Q: The target is a molybdopterin-dependent oxidoreductase from Moritella, possibly just one domain of it.
Target sequence: MLIIIKNKTMRKNNVTIRFISVLLTFISFFSYGTDNTIFKVENCKNKQAVNFTMPELRVLESAEITTLLPWKKQEHRYLGVYLENIIRRVDGHGLEAIHVHAKNAYSVKITAAELQQHKYMLAYAIDDEAITRRHKGPLILMRDLSAVSIDDIHELNVVINLVWFVESIDINCGITH
Starting minibinder sequence: MPKPPEFDTPEEAEAALDHLADQGFKDAKFLRGFLEELDEDEKKKFLKKNKEEIKKLLKEYYQ

A: All structures and binding effects here are predictions from computer-generated models, not measurements.

Q: What does K49M do to the starting binder?

A: The modelled interface deteriorates sharply. Lys49, in the binder's third helix, hydrogen-bonds to the backbone of target Asp151 and lies against target Glu155, forming a salt bridge with it. Methionine has similar length but no charged amine, which probably explains why the variant has no reliable placement on this acidic patch.

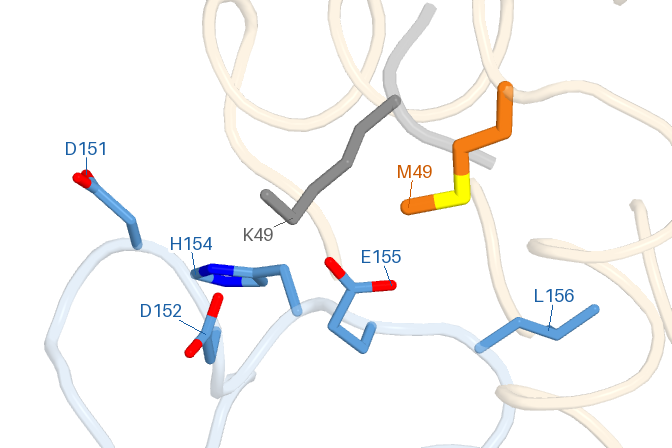
K49M laid onto the earlier pose near target Asp151 and Glu155, with the old side chain gray, the new one orange and target residues blue. The close-ups each come from a single predicted structure, whose polar contacts are dashed; only those that persist from model to model count as bonds in the text.

Q: What about F34L, in the binder's second helix?

A: This variant is expected to be a much weaker binder. Phe34 rests against target Pro70, Trp71, Val159 and Trp164, and with leucine the complex becomes uncertain. Leucine is also hydrophobic, so the loss suggests that this cluster needs the size or flat face of a ring.

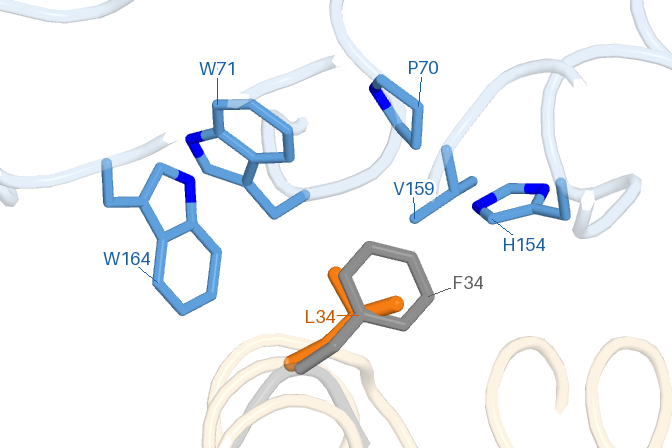
F34L beside target Pro70, Trp71, Val159 and Trp164.

Q: How does E52K fare?

A: The predicted effect is neutral. Neither glutamate nor lysine keeps a consistent contact with the target from this spot in the third helix, so reversing the charge appears to matter little. The starting design remains the running best.

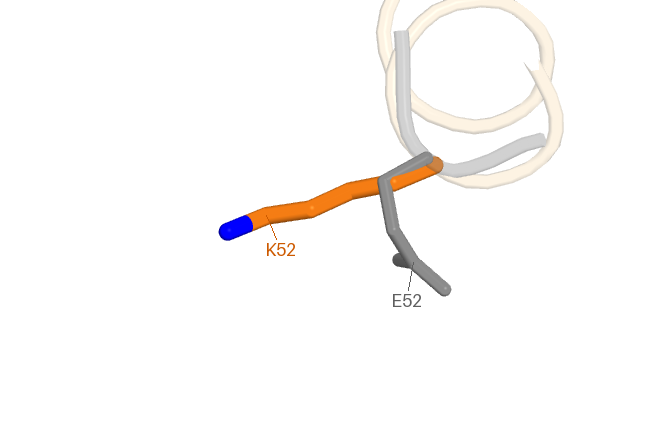
E52K, with no target residue close enough to draw.

Q: And G33E?

A: The modelled interface improves, making this the running best. Gly33, in the binder's second helix, only grazes target Trp164, whereas glutamate reaches out to hydrogen-bond with target Asn104. That bond is a plausible source of the gain, and replacing a flexible glycine may also steady the helix.

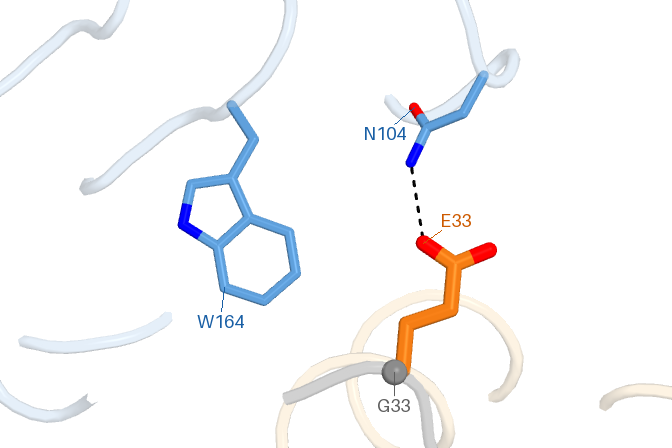
G33E with target Asn104 and Trp164.

Q: With Glu33 in place, what does F46L do?

A: The predicted effect is strongly negative. Phe46, in the binder's third helix, leans on target His154, and the leucine variant finds no dependable docking position. A smaller, branched side chain may be unable to reproduce the contact between the rings.

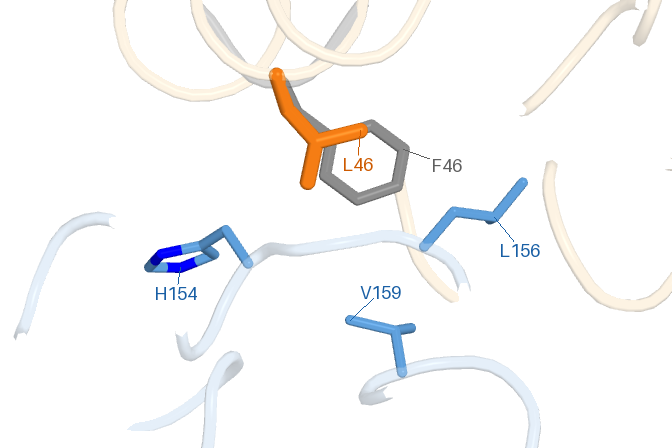
F46L laid onto the earlier pose near target His154, Leu156 and Val159.

Q: What about F46E at the same position?

A: A far weaker binder is expected here too. Phe46's contact with target His154 gives way to an uncertain complex. Glutamate removes the ring and puts a charge near the target's nonpolar Leu156 and Val159, and either could be costly.

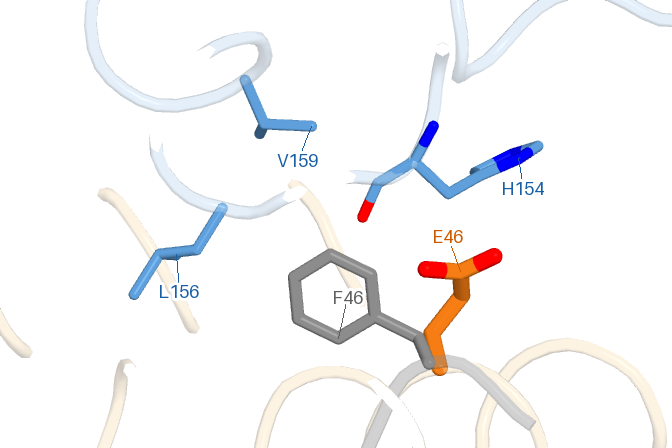
F46E laid onto the earlier pose near target His154, Leu156 and Val159.

Q: How does I54L turn out?

A: The predicted effect is positive. Ile54, farther along the binder's third helix, hardly reaches target Leu156, but leucine settles against it. The two are isomers, so shape is the likely difference: leucine branches farther from the backbone and generally suits helices better. The running best now carries G33E and I54L.

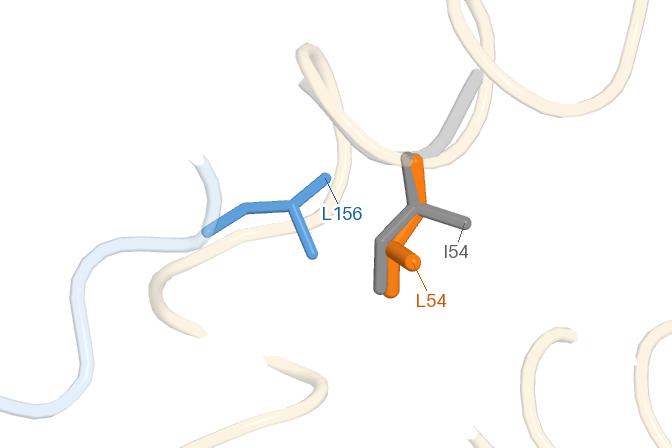
I54L beside target Leu156.

Q: What happens with E37M?

A: The modelled interface is about as good as before. Glu37, in the binder's second helix, lies against target Trp71, Lys136 and Trp164 and forms a salt bridge with that lysine. Methionine keeps the packing without the bridge, while binder Glu33 gains contact with target Trp164. Either the bridge adds little or the packing compensates. Glu37 stays.

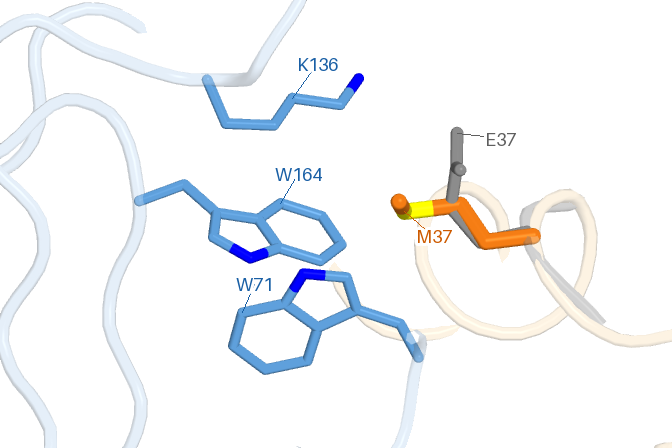
E37M among target Trp71, Lys136 and Trp164.

Q: And L38D?

A: The predicted effect is large and negative. Leu38, in the loop between the binder's second and third helices, only brushes target Pro70 and Trp71, yet the aspartate variant cannot be placed with confidence. Such light contacts don't explain the result. Perhaps leucine supports the binder's own fold, or a charge is poorly tolerated beside those rings.

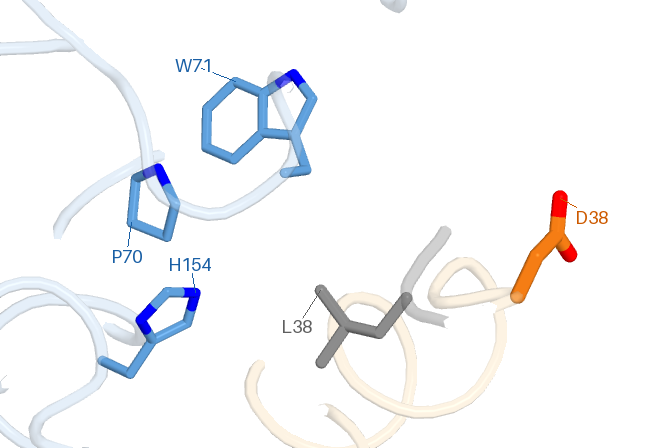
L38D laid onto the earlier pose near target Pro70, Trp71 and His154.

Q: What does F34Y do?

A: The modelled interface deteriorates. Tyrosine keeps Phe34's contacts with target Pro70, Trp71, Val159 and Trp164 and adds a hydrogen bond to target His154, but binder Glu37 loses touch with target Trp71. The hydroxyl may crowd the site or be costly to bury, so an extra hydrogen bond need not be a net gain.

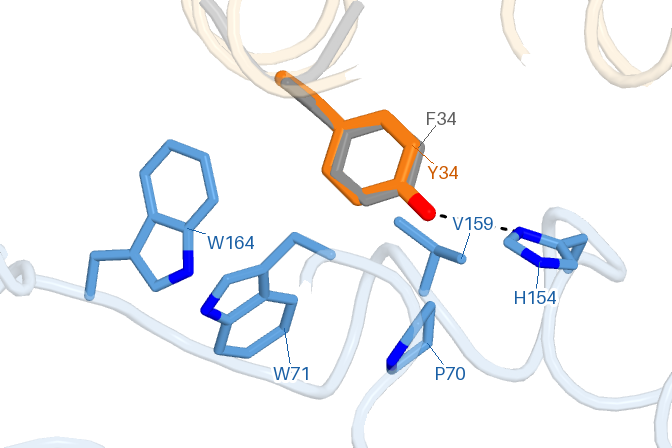
F34Y with target Pro70, Trp71, His154, Val159 and Trp164.

Q: How do K49D and E53L fare together?

A: The pair is expected to make a much weaker binder. Asp49 keeps none of lysine's contacts with target Asp151 and Glu155, while Leu53 touches target Leu156 as glutamate does. Other contacts shift: binder Leu38 and Glu42 meet target His154, and at target Leu156, binder Phe46 moves in while Leu31 and Leu57 drop away. Losing the amine is the likely problem, given K49M, but neither change is tested alone.

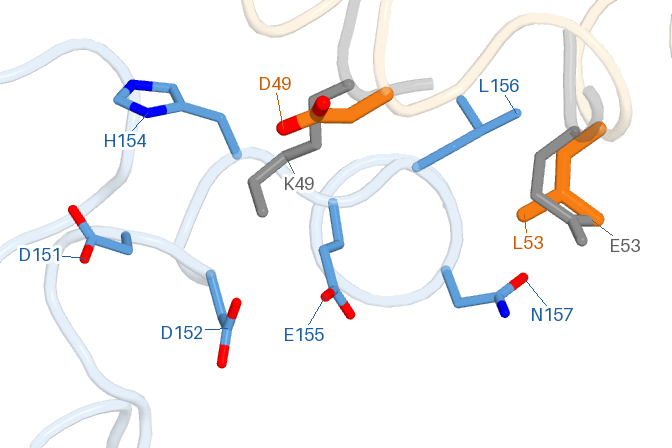
K49D and E53L near target Asp151, Glu155 and Leu156.

Q: What does F46L do now that the binder also has Leu54?

A: Again the modelled interface deteriorates severely. With the ring that rests on target His154 gone, no trustworthy arrangement emerges. The added packing from binder Leu54 apparently cannot make up for it.

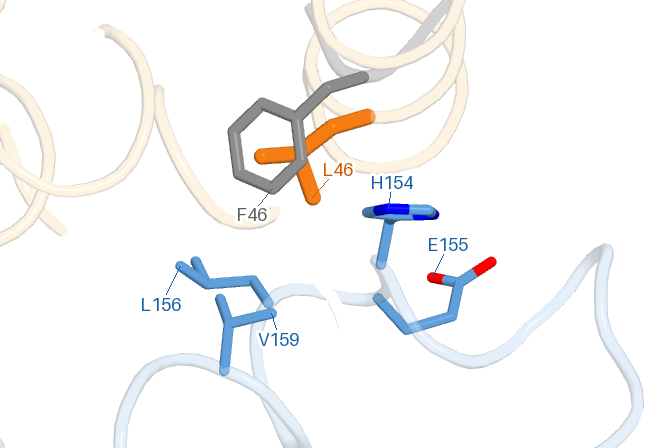
F46L near target His154, Glu155, Leu156 and Val159.

Q: What about F30I?

A: Much weaker binding is predicted. Phe30, in the binder's second helix, contacts target Tyr106, Val159 and Trp164 in the running best, and isoleucine leaves the docking unresolved. Being shorter and branched next to the backbone, it may fail to reach across this hydrophobic surface.

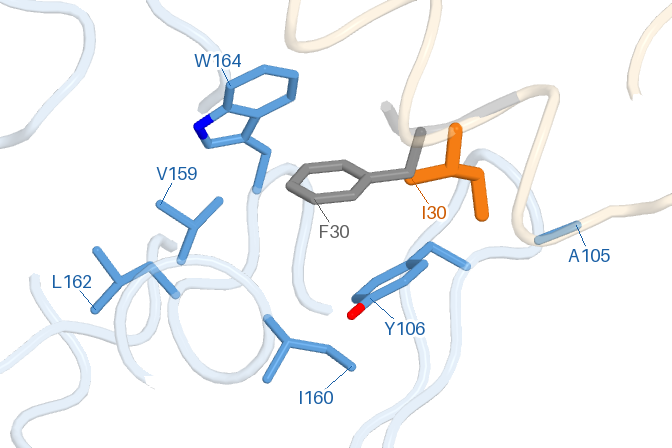
F30I near target Tyr106, Val159, Ile160 and Trp164.

Q: And F34L on the current running best?

A: The predicted effect is strongly negative, as before. This time the model shows what is missing: leucine still touches target Trp71 and Trp164 but loses Phe34's contacts with target Pro70 and Val159. It seems too small to span the cluster.

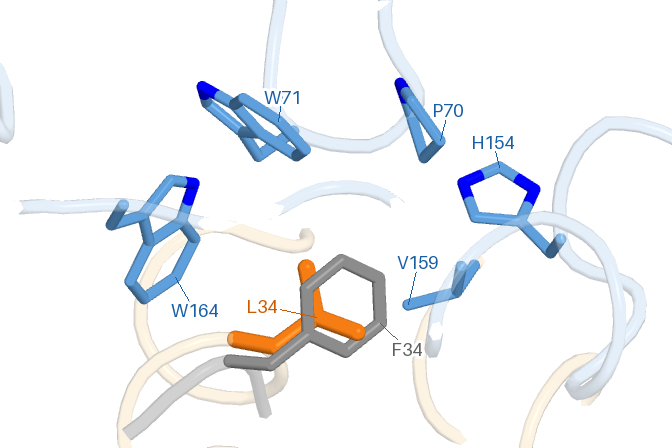
F34L with target Pro70, Trp71, Val159 and Trp164.

Q: How does F34A compare?

A: It too is expected to be a far weaker binder, and it has no well-defined position on the target. A methyl group in place of the ring would leave most of the space among target Pro70, Trp71, Val159 and Trp164 empty.

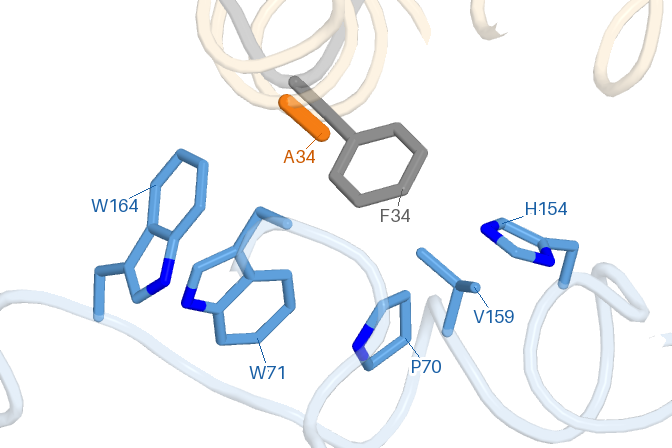
F34A near target Pro70, Trp71, Val159 and Trp164.

Q: What comes of combining F30M and E53D?

A: The modelled interface improves, and both changes join the running best. Met30 keeps phenylalanine's contact with target Tyr106 and trades target Val159 and Trp164 for Ile160. Asp53, in the binder's third helix, touches target Leu156 just as glutamate does. Methionine's long, flexible chain may fit where isoleucine's does not, but the gain cannot be assigned to either change alone.

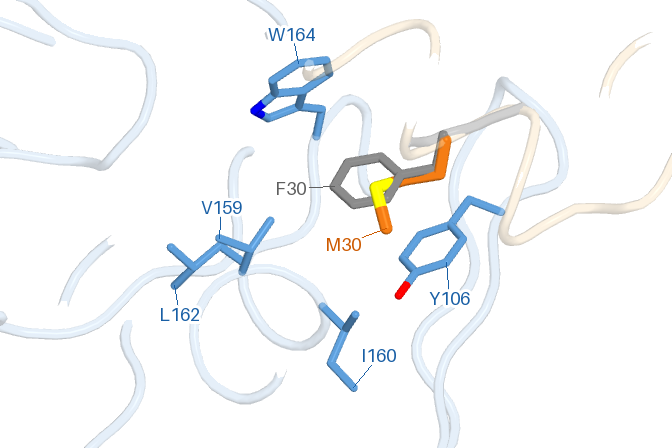
F30M near target Tyr106, Val159, Ile160 and Trp164.

Q: What about F34L together with N50I?

A: The predicted effect is heavily negative. Asn50, in the binder's third helix, hydrogen-bonds to the backbone of target His154 and Leu156, which an isoleucine side chain cannot do. Phe34's ring also leaves its hydrophobic cluster, and no credible complex results. Since F34L is very damaging by itself in the models, the separate cost of N50I is unknown.

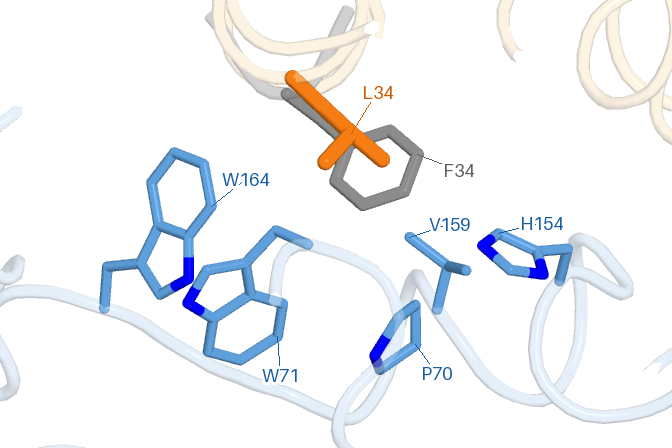
F34L laid onto the earlier pose near target Pro70, Trp71, Val159 and Trp164.

Q: And F46W?

A: The modelled interface deteriorates greatly. Tryptophan keeps Phe46's contact with target His154, hydrogen-bonds to that residue's backbone and reaches target Leu156. However, binder Asn50 loses its own bond to that backbone, along with its packing against target Glu155 and Leu156. The larger ring seems to displace a useful neighbor.

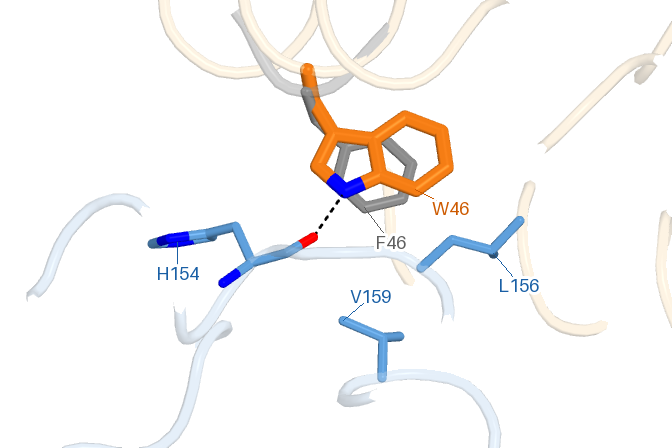
F46W with target His154, Leu156 and Val159.

Q: Which design is best overall?

A: The one carrying F30M, G33E, E53D and I54L. It is expected to be a much stronger binder than the starting design, and its interface is predicted with confidence.
Final sequence: MPKPPEFDTPEEAEAALDHLADQGFKDAKMLREFLEELDEDEKKKFLKKNKEDLKKLLKEYYQ

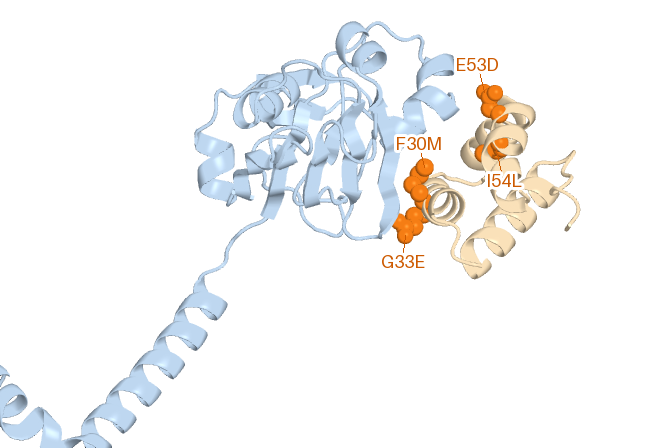
The final complex, with the target pale blue, the binder pale orange and side chains that differ from the start as orange spheres.

Q: What does this target want from a binder?

A: The predictions favor phenylalanine at binder position 34, spanning target Pro70, Trp71, Val159 and Trp164, and at position 46, against target His154. Every replacement tried at either site, smaller or larger, does worse. They also favor lysine at 49, facing target Asp151 and Glu155. Binder Asn50 bonds to the target backbone nearby and looks worth keeping, though it is never changed alone.

Around that core, the models favor glutamate at binder position 33 to reach target Asn104, and leucine at 54 to join binder Leu31 and Leu57 on target Leu156. Methionine at 30, against target Tyr106 and Ile160, is favored in combination with aspartate at 53. The final model also has salt bridges from binder Asp39 and Glu42 to target Lys73 and from binder Lys45 to target Asp151, plus a hydrogen bond from binder Lys26 to target Ser107, all untested by changes.

Binder position 37 tolerates methionine, and 52 tolerates lysine. The predictions argue against isoleucine at 30, aspartate at 38, removing the positive charge at 49, and adding a hydrogen bond at the expense of a neighbor's contacts.